Interviewer: Which surface of the target does the binder cover?

Designer: A largely helical face of ribonuclease VapC from the Terrabacteria group, where nonpolar patches lie among acidic side chains. A 79-residue minibinder lays two helices across it. Every structure here, and every gain, loss or tie, is a computational estimate rather than a measurement.

Interviewer: The target sequence is MAGLDAALQGYRRIGIDTPIFIYHIEGSTRYAELAATLLDGVADGVFEGITSVLTLMELTVKPLRMGRVEVADEYDVLISNYPHLHVVAIGYRVARLAAQLRARFRLRPADALQIAAAVDHGAEAFVTNDRDLRRVSVIPVLLLEDFIPG

The starting binder is SKAAEARVTRRLIATIAQQQEINKNNLKAVRRMLATGEGAEEAGMNGEEIEARHAQLKFILPTLESYNKRLQRKLARLE

In silico complex, binder last:
């Protein structure tokens, strides 16, 4: 069975959903090694990573809720300066594309915005762990759960 | 598992180290631009952009150093 590295071979730009970053930063789930493999590929320039500012929001909610502003700053600076990672804004064009994706695939707003941001910025595949996103057909969607050994 | 978490933590520490080397070099270059103008045209930056970048780097470097120290403590607990 081809692994995640093989499945990503040939793509130059990869959209990356928020859970991947959480798995890597927290390190405690069964997906952490797969997330690290993907994000090492980004850091090494094997491919460019694209995520939206929604990832920034989601990464920082927990430390902010806990009163740990310094941890929120650390996460912000990490992803905003991660080599070969593009944390893109959600502007008018992304919002219009997200509406189309929402209407066509019945996506939740956050999912539609994340995929639209990736597509609008040239992503050739989108990596997530949300099973519901399998139905999105405008871009190859890769689920981390499909690459768990055994 | 603690072993898997330790491996992932080491990878992140290595990534931050790479970022910090780049950040240190960028800070040196931006300070040269501010002091003499050298490199500003090649970078396509005006004075306001150079000053903003300098402020960013002065925030980025200690912030990632603080995170690196926290990750080192996490790694020590995992081993």
């Amino acid at each position: 069975m081809a692994g995640l590295d093989a499945a990503l071979q040939g793509y130059r730009r990869i959209g990356i959903d928020t859970p991947i970053f959480i798995y890597h930063i927290e390190g405690s789930t069964r997906y952490a090694e797969l997330a690290a493999t993907l994000l090492d590929g980004v850091a090494d320039g094997v491919f460019e990573g694209i995520t939206s500012v929604l990832t920034l929001m989601e990464l920082t909610v927990k430390p902010l809720r806990m009163g740990r502003v310094e941890v929120a700053d650390e996460y912000d600076v990490l992803i905003s300066n991660y080599p070969h990672l593009h944390v893109v804004a959600i502007g008018y064009r992304v919002a219009r594309l997200a509406a189309q994706l929402r209407a066509r695939f019945r996506l939740r707003p956050a999912d539609a915005l994340q995929i639209a941001a990736a597509v609008d910025h040239g992503a050739e595949a989108f990596v997530t762990n949300d099973r519901d996103l399998r139905r999105v057909s405008v871009i190859p969607v890769l689920l981390l759960e499909d690459f768990i050994p055994g | 598992s603690k072993a898997a978490e330790a491996r992932v933590t080491r990878r992140l520490i290595a990534t931050i180290a790479q970022q910090q080397e780049i950040n240190k070099n960028n800070l040196k270059a931006v300070r040269r631009m501010l002091a003499t103008g050298e490199g500003a045209e090649e970078a396509g930056m005006n004075g306001e952009e150079i000053e903003a970048r300098h402020a960013q780097l002065k925030f980025i470097l200690p912030t990632l150093e603080s995170y690196n120290k926290r990750l080192q403590r996490k790694l020590a607990r995992l081993e």

How does the binder replacement p.Val8Gln fare?

Designer: Val8, in the first helix, rests against target His24, Ala32, Glu33 and Ala36. The mutant scores far below the start. Glutamine hydrogen-bonds to the His24 backbone and touches Gly27 and Ala32, but leaves Glu33 and Ala36. It may be too long for this spot.

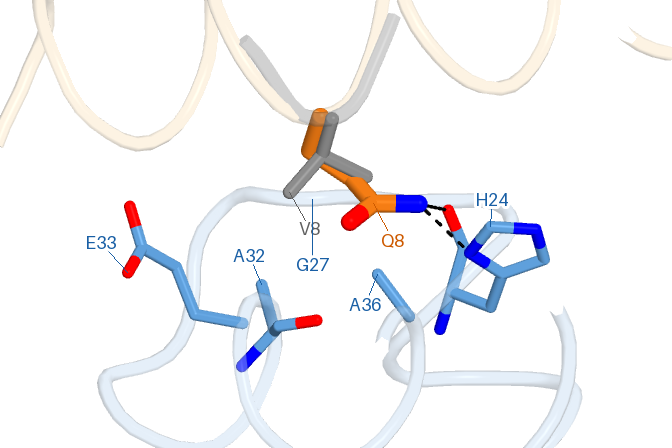
Binder p.Val8Gln near target His24, Ala32 and Ala36, with the old side chain gray, the new one orange and target residues blue. Only one of the repeated predictions is pictured each time, with dashes for its possible hydrogen bonds; the text goes by what most predictions agree on, which may be fewer bonds.

Interviewer: What about p.Glu5Trp?

Designer: Glu5, a turn earlier, lies against the target loop at Gly27 and Ser28. Tryptophan is predicted to impair binding greatly. No reliable pose emerges, so crowding by the large ring is only a guess.

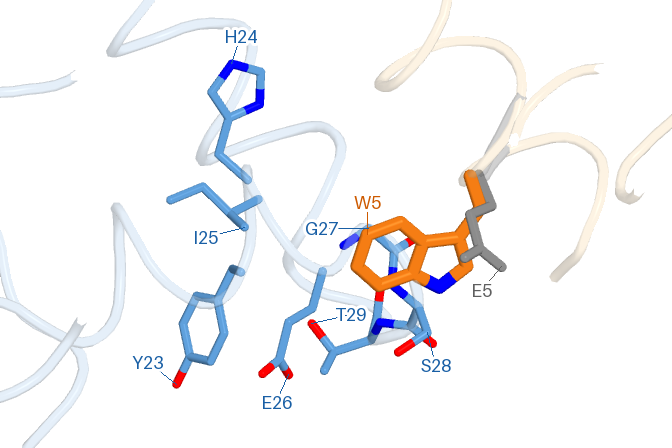
Binder p.Glu5Trp, overlaid on the earlier pose, near target Gly27 and Ser28.

Interviewer: And p.Glu5Ile, facing the same loop?

Designer: It ranks better and becomes the working design, the basis for comparison from here. Isoleucine still touches Gly27 and Ser28. Elsewhere, binder Tyr67 gains a backbone hydrogen bond to target Glu74, and binder Leu64 loses target Leu78. A compact, uncharged side chain probably suits a loop with acidic neighbors.

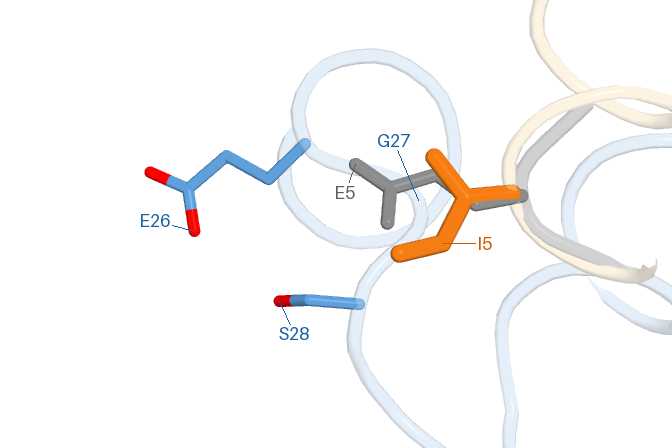
Binder p.Glu5Ile beside target Glu26, Gly27 and Ser28.

Interviewer: What happens with p.Arg11Glu and p.Arg70Trp together?

Designer: Arg11, in the first helix, touches target Ala36, hydrogen-bonds to Thr37 and forms a salt bridge with Asp40. Arg70, in the second, meets target Val71 and pairs with Glu74. The combination is computed to be strongly unfavorable, with no dependable pose. Removing positive charges opposite acids is a plausible cause, though this mutant cannot apportion the blame.

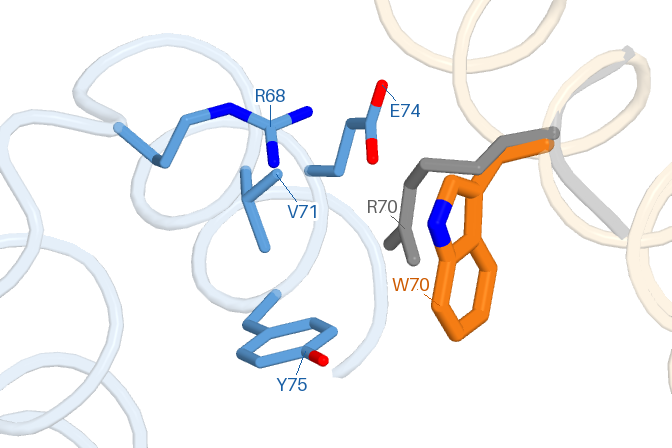
Binder p.Arg70Trp, overlaid on the earlier pose, near target Val71 and Glu74.

Interviewer: How about p.Thr15Tyr?

Designer: Thr15 sits along the first helix against target Tyr82. This mutant ranks far worse than the working design. Its placement is uncertain, but there may be too little room for an aromatic ring.

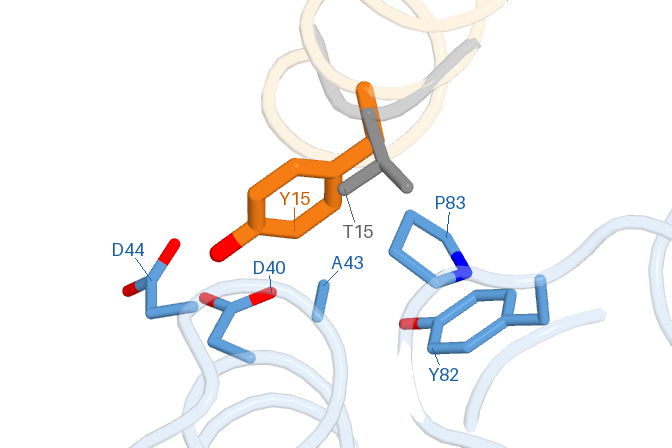
Binder p.Thr15Tyr, overlaid on the earlier pose, near target Ala43 and Tyr82.

Interviewer: And p.Thr15Val, at that Tyr82 contact?

Designer: It scores about level, so threonine stays. Valine keeps Tyr82 and adds target Ala43, while binder Gln18 reaches target Ala43 and Pro83, and binder Gln19 settles against target Asn81. Since valine resembles threonine in shape, size seems to matter more than the hydroxyl.

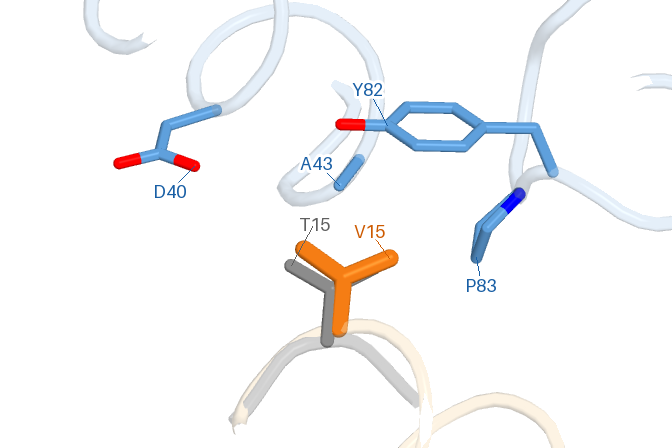
Binder p.Thr15Val beside target Ala43, Tyr82 and Pro83.

Interviewer: What does p.Arg11Gln do alone?

Designer: It replaces the arginine that engages target Ala36, Thr37 and Asp40, and is predicted to impair binding severely. The binder has no trustworthy placement. Glutamine can hydrogen-bond but cannot form a salt bridge, which suggests that arginine's charge or reach matters.

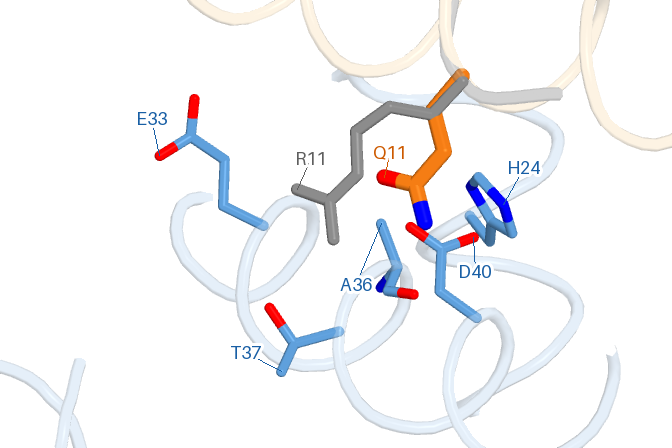
Binder p.Arg11Gln, overlaid on the earlier pose, near target Thr37 and Asp40.

Interviewer: Where does p.Ala4His land?

Designer: Ala4, near the binder's amino terminus, only grazes target Glu33. The mutant ranks about the same and is not kept. Histidine makes fuller contact with Glu33, and binder Arg11 gains a salt bridge to that acid, while binder Arg70 comes near the like-charged target Arg68. These shifts may cancel or simply matter little.

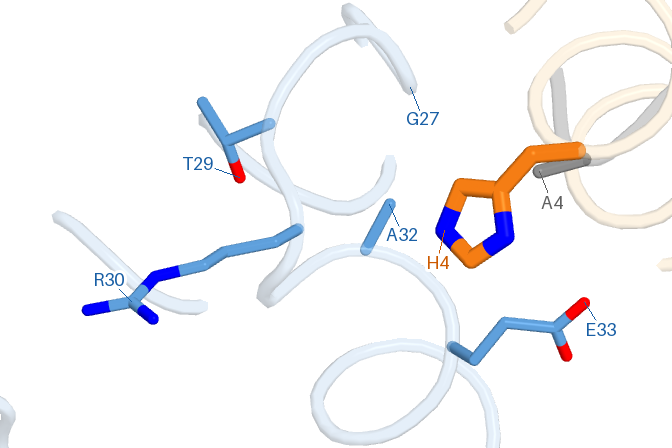
Binder p.Ala4His near target Arg30, Ala32 and Glu33.

Interviewer: What about p.Val8Asn with p.Gln19Met?

Designer: Val8 covers the target patch around His24 and Ala32. Gln19, farther along the same helix, hydrogen-bonds to the backbone of target Asn81 and touches Pro83. The pair is predicted to improve binding, and both join Ile5 in the working design.

Asn8 hydrogen-bonds to both backbone and side chain of target His24. Met19 lies across target Leu78, Asn81, Tyr82 and Pro83, a mostly nonpolar patch that should suit a flexible, hydrophobic side chain. Binder Gln18 also bonds to the target's Ala43 backbone, binder Ile60 shifts from target Val77 to Asn81, and binder Ile5 loses target Gly27. This mutant alone credits neither replacement separately.

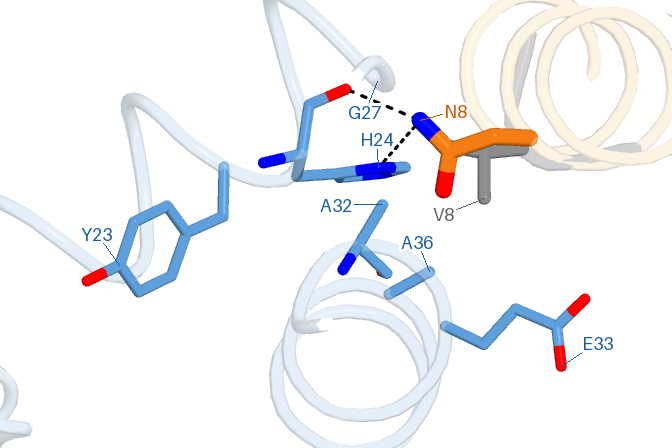
Binder p.Val8Asn beside target His24, Ala32 and Ala36.

Interviewer: How does p.Met19Gly compare?

Designer: It removes the side chain spanning that patch around target Tyr82, and scores below the working design. Glycine makes no lasting contact, although binder Ile60 regains target Val77. Lost packing is a likely reason, and glycine may also loosen the helix.

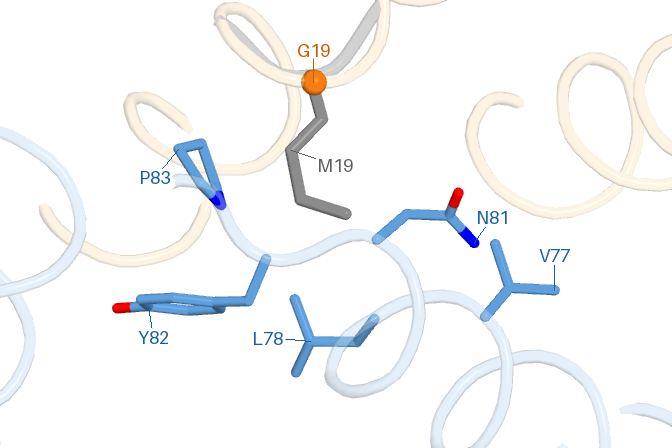
Binder p.Met19Gly opposite target Leu78, Asn81, Tyr82 and Pro83.

Interviewer: And p.Tyr67Met, in the second helix?

Designer: Tyr67 lies against target Glu74, Tyr75 and Leu78, with a backbone hydrogen bond to Glu74. The replacement is computed to be roughly neutral, and tyrosine stays. Methionine covers the same residues without that bond. Binder Asn8 adds target Ala32, binder Lys74 bonds to the target's Ile25 backbone, and binder Arg70 nears target Arg68. An aromatic ring appears optional.

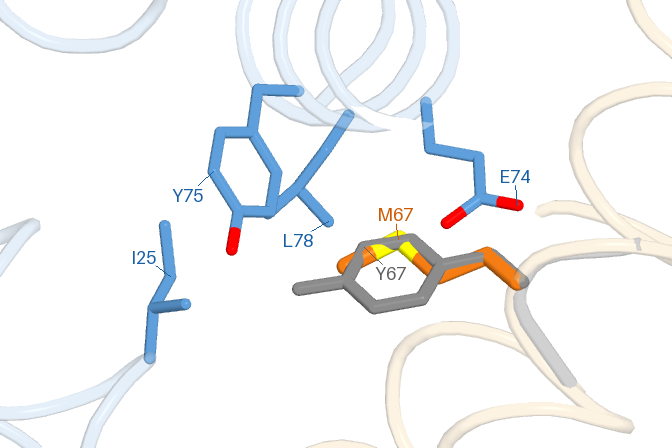
Binder p.Tyr67Met beside target Glu74, Tyr75 and Leu78.

Interviewer: What comes of p.Arg11Leu?

Designer: Arg11 still holds target Ala36, Thr37 and Asp40 in the working design. With leucine, the mutant ranks far worse. The new side chain merely brushes Ala36 and Asp40, so a shorter hydrophobic group apparently cannot stand in for the salt bridge and hydrogen bond.

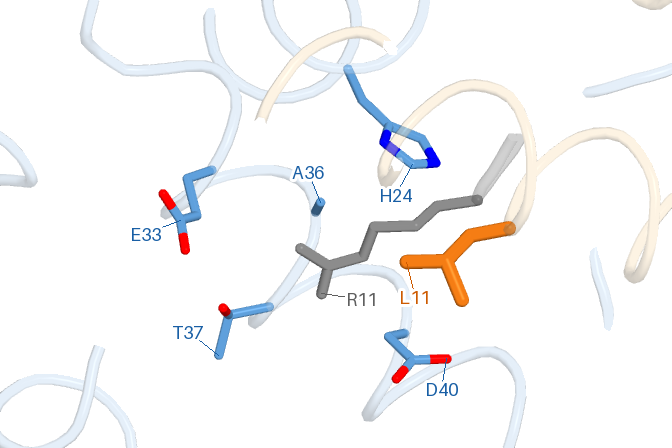
Binder p.Arg11Leu opposite target Ala36, Thr37 and Asp40.

Interviewer: Suppose p.Tyr67Trp comes with p.Arg70Ile?

Designer: Both original residues meet target Glu74, with Tyr67 also covering Tyr75 and Leu78, and Arg70 covering Val71. The mutant scores far below the working design. Trp67 bonds to the Glu74 backbone and keeps Tyr75 but loses Leu78, while Ile70 hardly reaches Glu74. Binder Arg11 loses target Thr37, and binder Thr63 loses target Asp73. The missing salt bridge, the bulkier ring or both could be responsible.

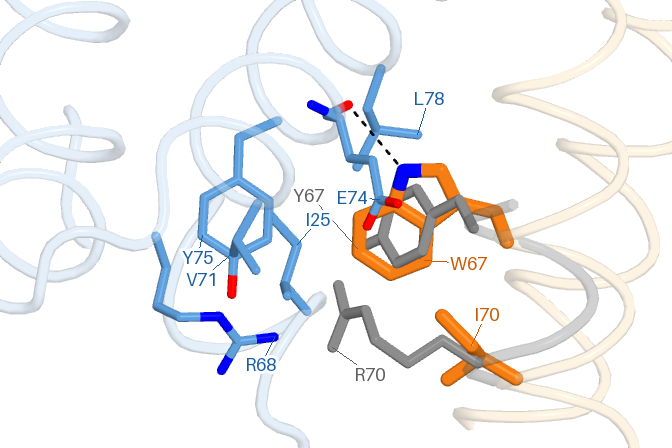
Binder p.Tyr67Trp and p.Arg70Ile near target Val71, Glu74, Tyr75 and Leu78.

Interviewer: And p.Ile50Thr with p.Tyr67Phe?

Designer: Ile50, in the second helix, has no consistent target contact, whereas Tyr67 occupies the patch at target Tyr75. Together the replacements are computed to be highly unfavorable, and no clear pose results. Contacts do not explain this. Threonine might weaken the binder's own fold, but its effect is not isolated here.

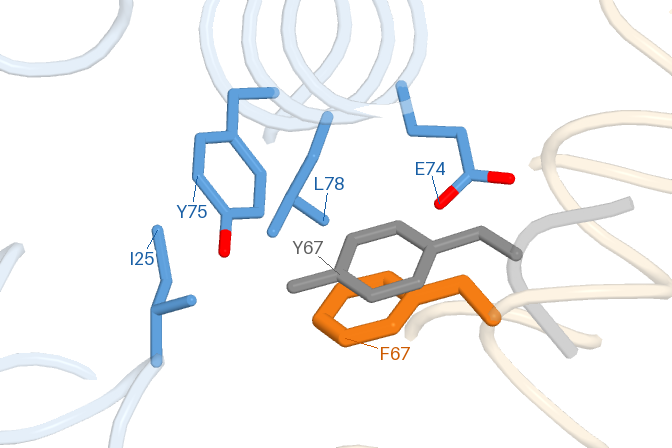
Binder p.Tyr67Phe with target Ile25, Glu74, Tyr75 and Leu78.

Interviewer: What does p.Gln18Met change?

Designer: Gln18, in the first helix, hydrogen-bonds to the backbone of target Ala43. Predicted binding is essentially unchanged, and glutamine is retained. Methionine only skims target Ala43, Asp44 and Pro83, suggesting that the hydrogen bond contributes little.

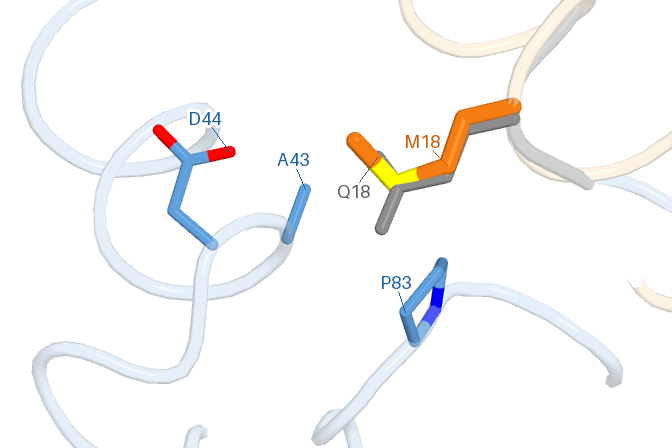
Binder p.Gln18Met near target Ala43, Asp44 and Pro83.

Interviewer: How about p.Asn8Val plus p.Tyr67Met?

Designer: Asn8 bonds to target His24, and Tyr67 meets target Glu74, Tyr75 and Leu78. The mutant ranks alongside the working design, which stays as it is. Valine recovers its original packing, methionine covers tyrosine's patch, and binder Ile5 regains target Gly27. Because p.Tyr67Met alone is also neutral, valine and asparagine seem comparable. That points indirectly to Met19 as the main source of the earlier pair's gain.

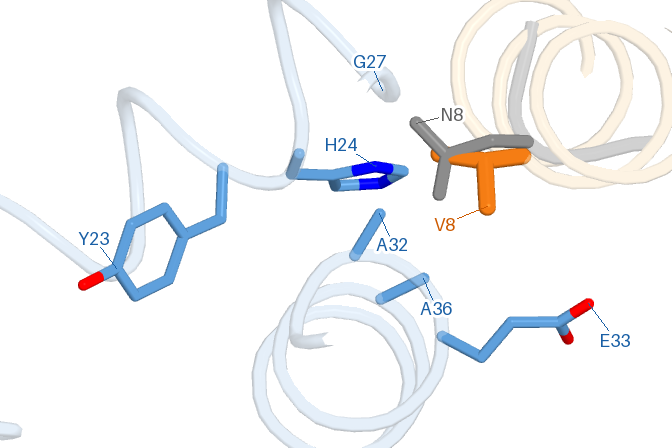
Binder p.Asn8Val beside target His24, Ala32, Glu33 and Ala36.

Interviewer: What of p.Ala4Phe with p.Ile60Leu?

Designer: Ala4 now has no stable target contact, and Ile60, in the second helix, touches target Asn81. This pair is predicted to impair binding sharply. Yet Phe4 reaches target Glu33, and Leu60 touches both Val77 and Asn81. Binder Tyr67 loses its backbone bond to target Glu74, but neutral mutants lose that too, so the contacts leave the drop unexplained.

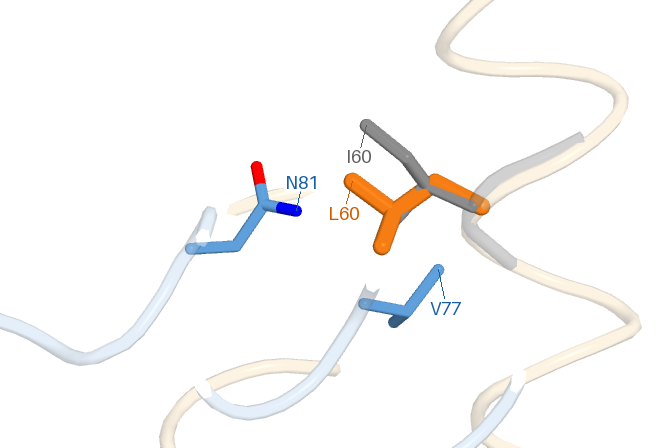
Binder p.Ile60Leu beside target Val77 and Asn81.

Interviewer: And p.Tyr67Phe by itself?

Designer: It removes the hydroxyl from the ring lying against target Glu74, Tyr75 and Leu78. The mutant scores about even and is not adopted. Phenylalanine preserves the packing without the backbone bond, and binder Arg70 approaches target Arg68. The hydroxyl looks dispensable, which implicates p.Ile50Thr, alone or in combination, in that earlier drop.

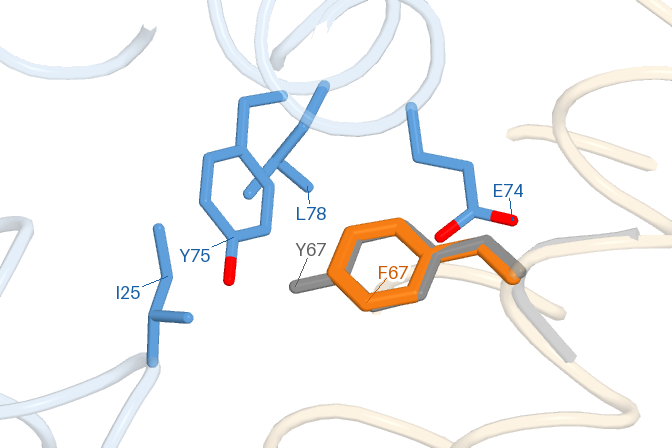
Binder p.Tyr67Phe near target Glu74, Tyr75 and Leu78.

Interviewer: Which design ranks best overall?

Designer: The one carrying p.Glu5Ile, p.Val8Asn and p.Gln19Met. It ranks far better than the start, and its interface is predicted with confidence. Its sequence is SKAAIARNTRRLIATIAQMQEINKNNLKAVRRMLATGEGAEEAGMNGEEIEARHAQLKFILPTLESYNKRLQRKLARLE

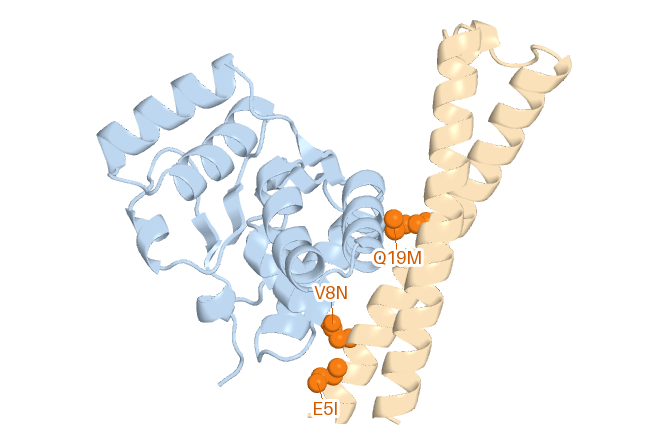
The whole final complex, with the target pale blue, the binder pale orange and side chains that differ from the start as orange spheres.

Interviewer: So what does this target want from a binder?

Designer: On the first helix, the predictions favor Arg11 opposite target Asp40, a flexible hydrophobic residue such as Met19 over the patch around target Tyr82, and isoleucine at position 5 against the target loop. They favor compact side chains in between: asparagine or valine at 8, and threonine or valine at 15. On the second helix, tyrosine, phenylalanine or methionine at 67 can cover target Tyr75 and Leu78. Arg70 opposite target Glu74 looks worth keeping, although it is replaced only in pairs.

The predictions disfavor giving up Arg11, or placing tryptophan at 5, glutamine at 8, tyrosine at 15 or glycine at 19. They also argue against combining Trp67 with Ile70 or Phe4 with Leu60, and for care with binder Ile50, even though it lies outside the interface.